# Design review: a minibinder for a leotiomyceta S1 motif domain-containing protein

The target is an S1 motif domain-containing protein from leotiomyceta, possibly a single domain of it.

Target sequence: MALPGQILGPTSANSLGTGTHIQGTDLCASISGPILSQPSTSKTSKLPTVSIARTTGTLLPEVGTVILGKITRTGPRQANVTILALGSAGEHVCGDAFPALIRQQDIRATEIDKVKVAESFRVGDVVRATVISLGDERSYYLTTARNELGVVMAQSEWGNQMYPISWKEFQDPETGLRELRKVAKPV

Starting binder sequence: SLVFKELFKLLDKEMKDAGGPSDEEEWEALSEEEKEKISKKILKLAKKNGKKVKKMYKKIAKIFFNQ

Modelled complex:
Amino acid sequence: MALPGQILGPTSANSLGTGTHIQGTDLCASISGPILSQPSTSKTSKLPTVSIARTTGTLLPEVGTVILGKITRTGPRQANVTILALGSAGEHVCGDAFPALIRQQDIRATEIDKVKVAESFRVGDVVRATVISLGDERSYYLTTARNELGVVMAQSEWGNQMYPISWKEFQDPETGLRELRKVAKPV
Amino acid sequence: SLVFKELFKLLDKEMKDAGGPSDEEEWEALSEEEKEKISKKILKLAKKNGKKVKKMYKKIAKIFFNQ
């Protein structure tokens, strides 16, 4: 078991593998986990490849991963999300937060030109979404363009927890007021 | 986490018990009067479960926002 920052050996004797990085002349663990060393199969490299296997309990978002995230900002053409958990029921809570966004065109599967971000998400909403791209270096790209994706938890303007009452609305049970959302239907 | 599964199961049951359709397309085909009738039934069922739902939301908020 390696710890992050642990020196694994010299770069003169070991090739860089998954979960490792070079610091000076040393190969170092980038993550915690079991150390794996595999013999070279390359004709141009004779050095074993040293990797760190990812332990259970920490996963990274990939294309197709369902996530739970929090809306952190909305604009006219996108909603910004922080990915907080992986899995449709949040089975894996992330140790680090991953920045992401939902583009206007990715909110609903139909009537894309009529979709309004402000009628779909509010800051503070918890959303279920699927990763569709690893994006650029800054953010994952997400979609809610399926019935089971969208807002799963929302607070009202008055700070009260709301209940979903349709595919398009949540209702504040204290004030009786309704708010539009892209509502996630449970599968 | 298990709390989200319980919440989603409860919310789905409320929609079904209120007589709501199984998908968004069927919902959009309903008249506004029918939609309103179903929405009022959903809210009534949600209020009946109110303490349970509030506890679930508090648990979720602790996990995601107040670690």

Every structure and effect on binding described here came from computational prediction, not laboratory measurement.

## 1. Y57F/I60K

With the starting design as the template, Y57F/I60K lowered predicted affinity for the target. In binder helix 3, Y57 had rested against target M153 and Q161, and I60 against M153. The mutant could not be placed reliably on the target. Losing the tyrosine hydroxyl or putting a charge beside the methionine may have been responsible, but the two were not tested separately. The template was retained.

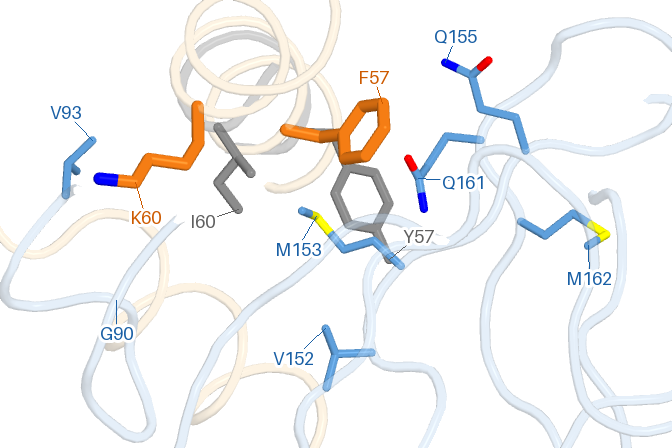
Y57F/I60K near target M153, Q155 and Q161, with old side chains in gray, new ones in orange and target residues in blue. Dashes in these pictures mark polar contacts in a single prediction; the text follows the consensus of the predictions, so the two can differ.

## 2. A46P/K54A

Predicted binding, given A46P/K54A, dropped sharply, and the mutant was set aside. Binder A46 had sat against target Y163, while binder K54 only grazed target E174. No dependable model of the new complex emerged. Proline lacks a backbone NH and probably distorted helix 3, although removing the lysine may also have contributed.

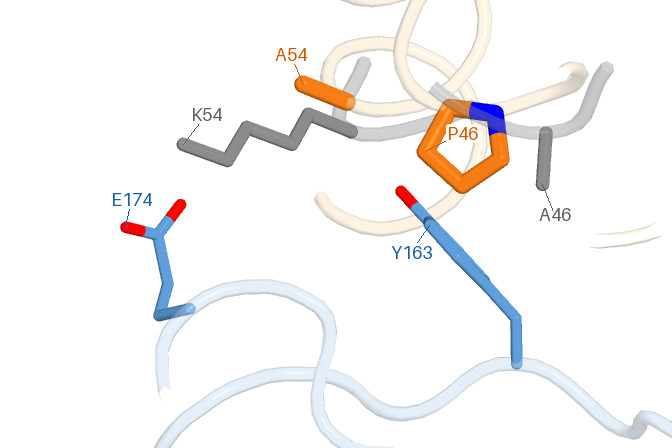
A46P/K54A with target Y163 and E174.

## 3. I42D

The modeled complex suggested that I42D greatly loosened binding relative to the template. I42, in binder helix 3, had packed against I165 on a target strand, and the mutant's position on the target was uncertain. Aspartate is short, charged and costly to strip of water, so it was probably a poor partner for that isoleucine. The template kept I42.

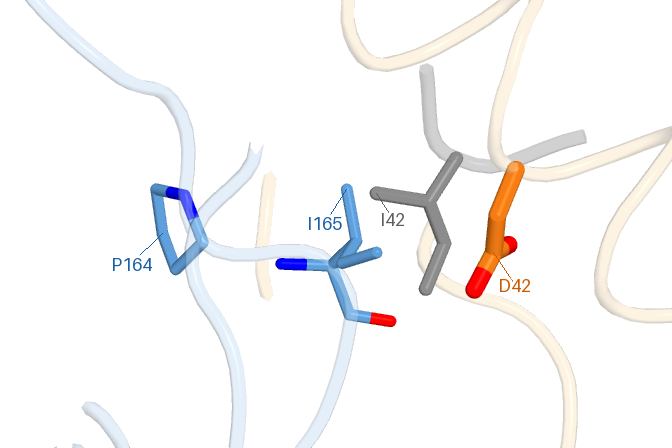
I42D, laid onto the earlier design's pose, with target P164 and I165.

## 4. F64L

The predicted affinity conferred by F64L exceeded that of the template. Near the end of binder helix 3, phenylalanine had touched target A85 and V93, whereas leucine met L84 and V126. Both sets of partners are nonpolar strand residues, so the benefit may have come from a better fit of the smaller, branched side chain. This mutant became the template.

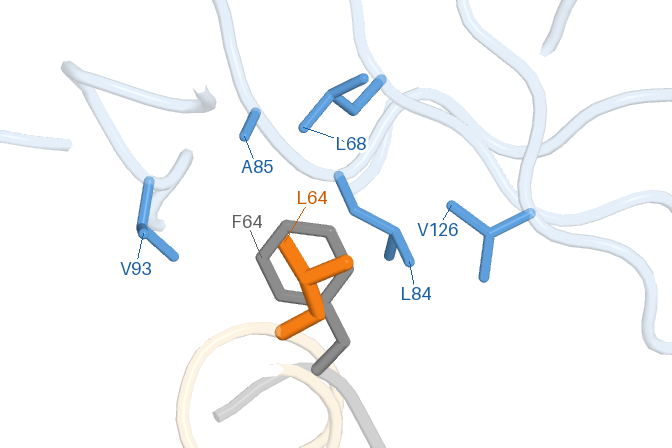
F64L among target L84, A85, V93 and V126.

## 5. L11A/D12N

Against the new template, L11A/D12N lowered predicted affinity and was not carried forward. In binder helix 1, L11 had spanned target P164 and P186, but alanine reached only P186. Binder position 12 touched P186 as either aspartate or asparagine. Reduced nonpolar coverage of the prolines was a plausible cause, as was the loss of a negative charge near target K185.

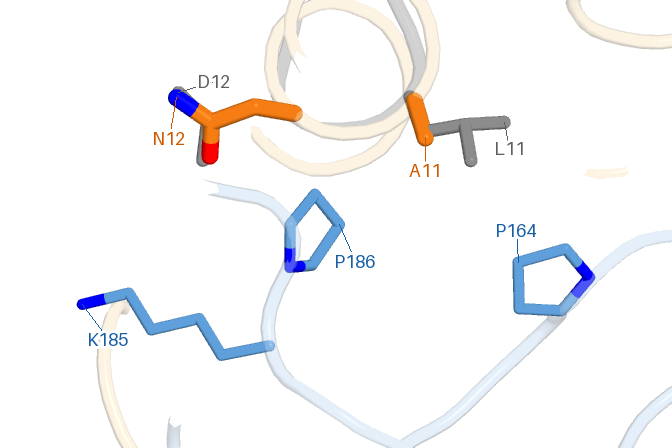
L11A/D12N with target P164, K185 and P186.

## 6. M15W

Predicted binding, given M15W, rose. In the template, this helix 1 methionine made only glancing contact with target S166. Tryptophan lay against both S166 and W167, and its broad ring probably covered surface that methionine had left open. Binder S1 also gained a backbone-to-backbone hydrogen bond with target G90. W15 entered the template.

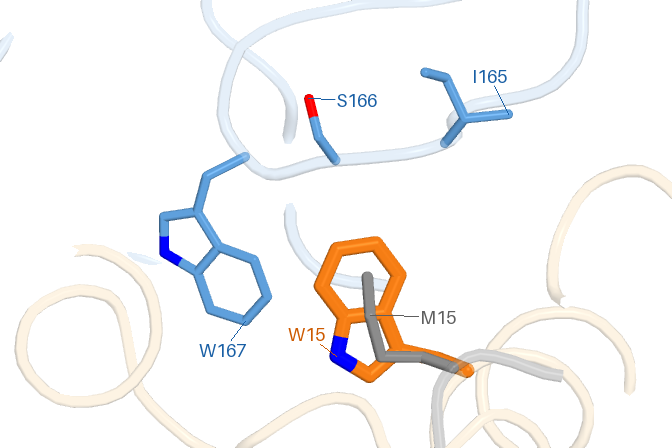
M15W beside target I165, S166 and W167.

## 7. S22E/E28Y

The modeled complex suggested that S22E/E28Y did not appreciably change binding. In the binder loop after helix 1, position 22 exchanged a backbone hydrogen bond to target K185 for a salt bridge with it. In helix 2, E28 had merely brushed target K168, and tyrosine was similarly marginal against R108 and K168. Binder F65 lost contact with target V126. The new charge pair may have offered little over the bond it replaced, and the template stood.

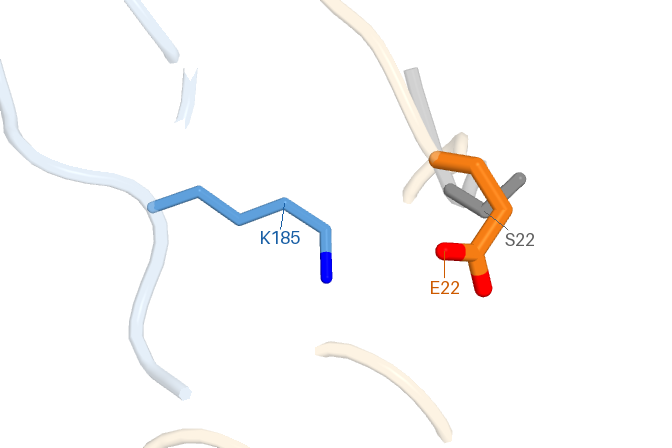
S22E with target K185.

## 8. E24Y

The predicted affinity conferred by E24Y roughly equaled that of the template, which was kept. E24, in binder helix 2, had formed a salt bridge with target R108 and leaned on W167. Tyrosine preserved only the W167 contact, and binder F65 again parted from target V126. The salt bridge appeared dispensable, perhaps because water competes well for charged groups on surface loops.

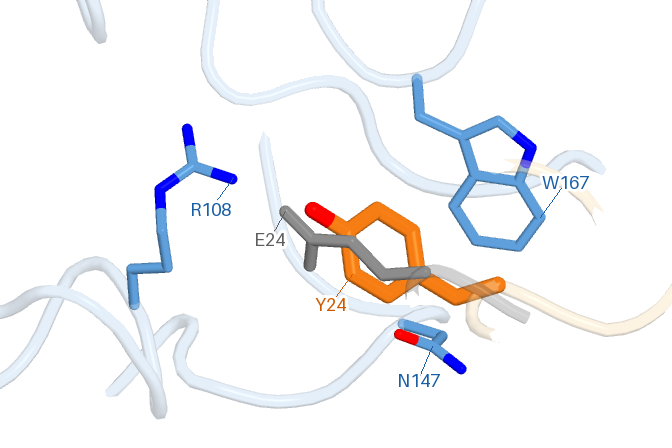
E24Y with target R108, N147 and W167.

## 9. L11M/F65P

With the template as the baseline, L11M/F65P left predicted affinity about the same. Binder M11 reached target P164 as well as P186, the only steady partner of L11 in this template. Binder F65 had covered target K70, L84 and V126, whereas proline scarcely reached K70, and binder L64 also lost V126. Either a gain in helix 1 offset these losses or the tip of helix 3 mattered little. Neither mutation was adopted.

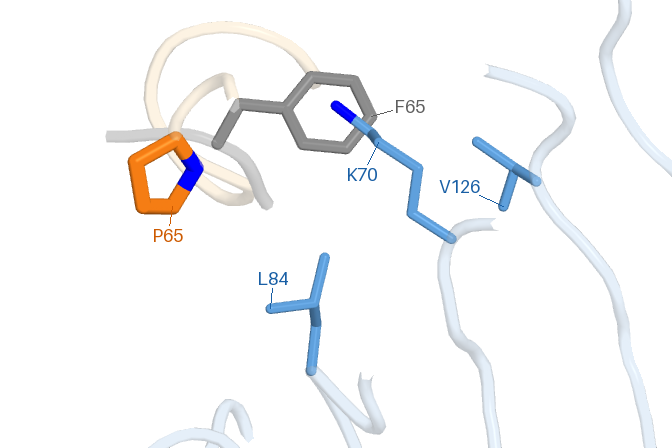
F65P with target K70, L84 and V126.

## 10. L11I/E24Q

Predicted binding, given L11I/E24Q, stayed about level. Like methionine, isoleucine at binder position 11 extended the contact from target P186 to P164. Binder Q24 stayed against target W167 without the R108 salt bridge, and binder F65 lost target V126. Together with E24Y, this suggested that position 24 did not need a charge. The template was unchanged.

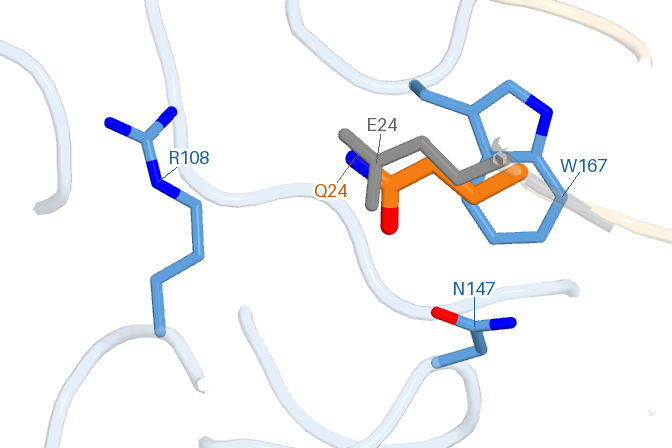
E24Q with target R108, N147 and W167.

## 11. D23T/L43F

The modeled complex suggested that D23T/L43F tightened binding relative to the template. In binder helix 3, L43 had contacted target I165 and Q171. Phenylalanine kept both and added Y163, D172 and P173, a surface well suited to a flat aromatic ring. Binder loop position 23 only skimmed target N147 and W167 before and after, although neighboring E24 gained a backbone hydrogen bond to N147. Binder K47 lost target P173, and binder L64 lost target V126.

The broader packing of F43 was the more evident explanation, but no mutant isolated it. Both mutations were carried forward.

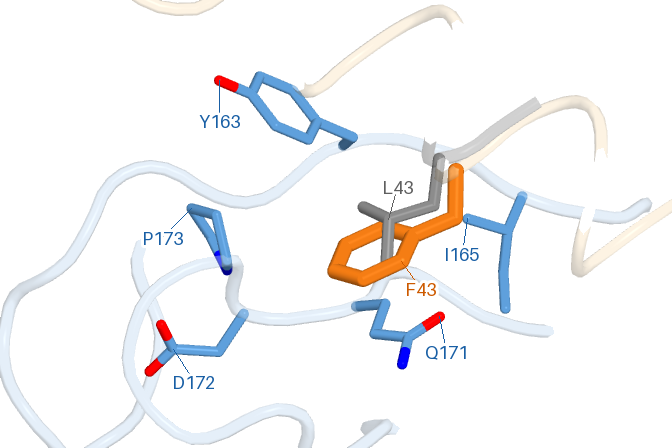
L43F among target Y163, I165, Q171, D172 and P173.

## 12. F8L/L64V

The predicted affinity conferred by F8L/L64V trailed that of the template. In binder helix 1, F8 had lain against target R128 and V152, while leucine met P186 instead. Binder L64 had packed on target L84, but valine made only faint contact with L84, A85 and V93. Binder K5 picked up target E91. Valine's shorter reach and weaker helix preference may have hurt, though F8L could have shared the cost. Both mutations were dropped.

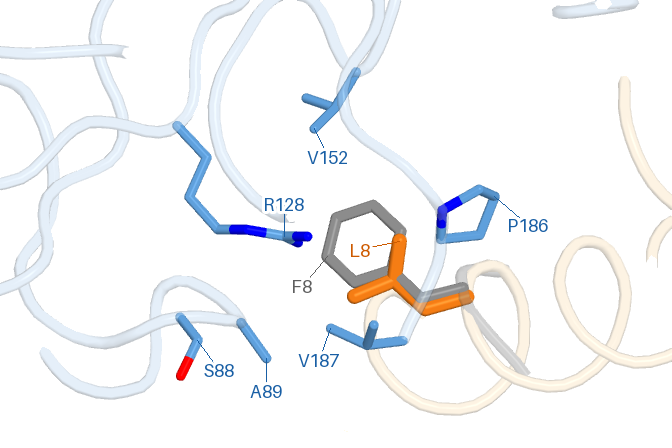
F8L with target R128, V152, P186 and V187.

## 13. E25L

Compared with the template, E25L kept predicted affinity near baseline. E25, in binder helix 2, had been at the fringe of target T110 and N147, and leucine found no consistent partner. The position apparently contributed little to the interface, so E25 remained.

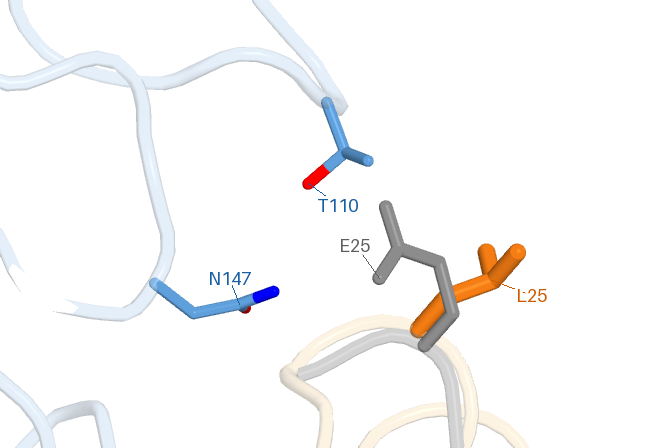
E25L near target T110 and N147.

## 14. F8M/V53L

Predicted binding, given F8M/V53L, rose. Binder position 8 again left target R128 and V152, with the flexible methionine settling against P186 and V187. The former contacts were therefore apparently not essential. In binder helix 3, L53 packed on target Y163 as valine had, and adjacent binder K54 gained a salt bridge with target E174. Methionine's reach, leucine's stronger helix preference or the new charge pair could each have helped. The double mutant became the template.

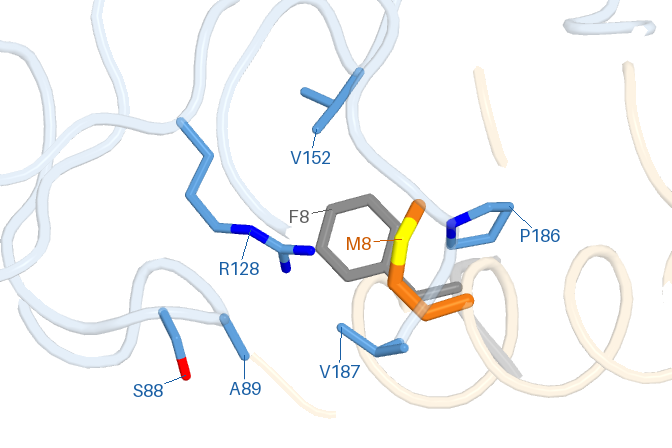
F8M with target R128, V152, P186 and V187.

## 15. G20M/A61K

The modeled complex suggested that G20M/A61K tightened binding over the template. Binder loop residue G20 had no lasting target contact, whereas methionine lay against target S166 and W167. In binder helix 3, A61 had hardly reached target M153. Lysine packed against it and hydrogen-bonded to Q161, a combination suited to its long hydrocarbon stem and polar tip.

Binder S22 gained a backbone hydrogen bond to target K185, binder W27 added target K168, and binder D12 lost a salt bridge with K185. Both mutations seemed to fill unused space, but their contributions were not separated. Both were kept.

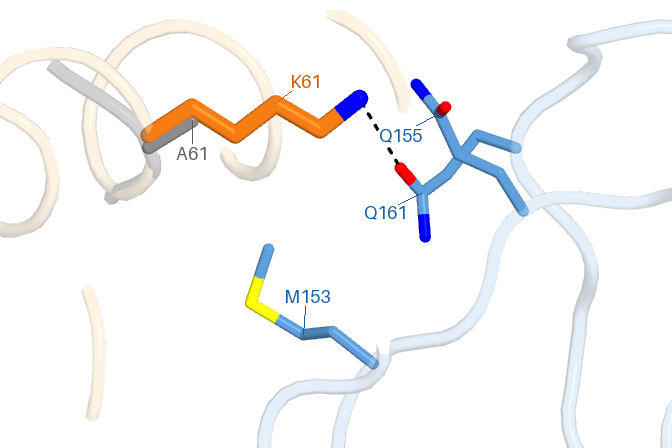
A61K with target M153, Q155 and Q161.

## What the predictions favored

The best design combined F8M/M15W/G20M/D23T/L43F/V53L/A61K/F64L. It had a confidently modeled interface and far stronger predicted binding than the starting design.

Final binder sequence: SLVFKELMKLLDKEWKDAGMPSTEEEWEALSEEEKEKISKKIFKLAKKNGKKLKKMYKKIKKILFNQ

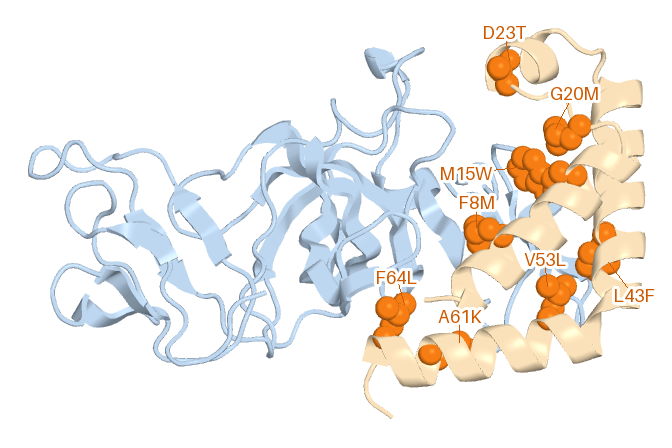
The whole final complex, with the target in pale blue, the binder in pale orange and side chains that differ from the start as orange spheres.

The predictions favored broad, mostly nonpolar coverage of target Y163 through W167. Binder helix 3 covered the strand with I42 and F43 against I165, and A46, F43, L53 and Y57 against Y163. Binder W15, M20 and W27 gathered around target S166 and W167, and in the final model W15 also hydrogen-bonded to the backbone of target P164.

Beside this core, the models favored methionine at binder position 8 and a sizable aliphatic residue at 11 against target P186. Target M153 and Q161 were served by binder Y57, I60 and K61, where lysine accompanied a predicted gain at 61 but a loss at 60. Leucine was preferred to phenylalanine at binder position 64, although it had no steady target contact in the final model.

Binder positions 22, 24, 25, 28 and 65 tolerated the substitutions tried, with no predicted gain. The clearest things to avoid were aspartate at binder position 42 and the pair that put proline at 46, in the middle of helix 3. Y57F/I60K and the mutants that shortened positions 11 or 64 to alanine or valine were also disfavored, though each paired mutation left the individual cause uncertain.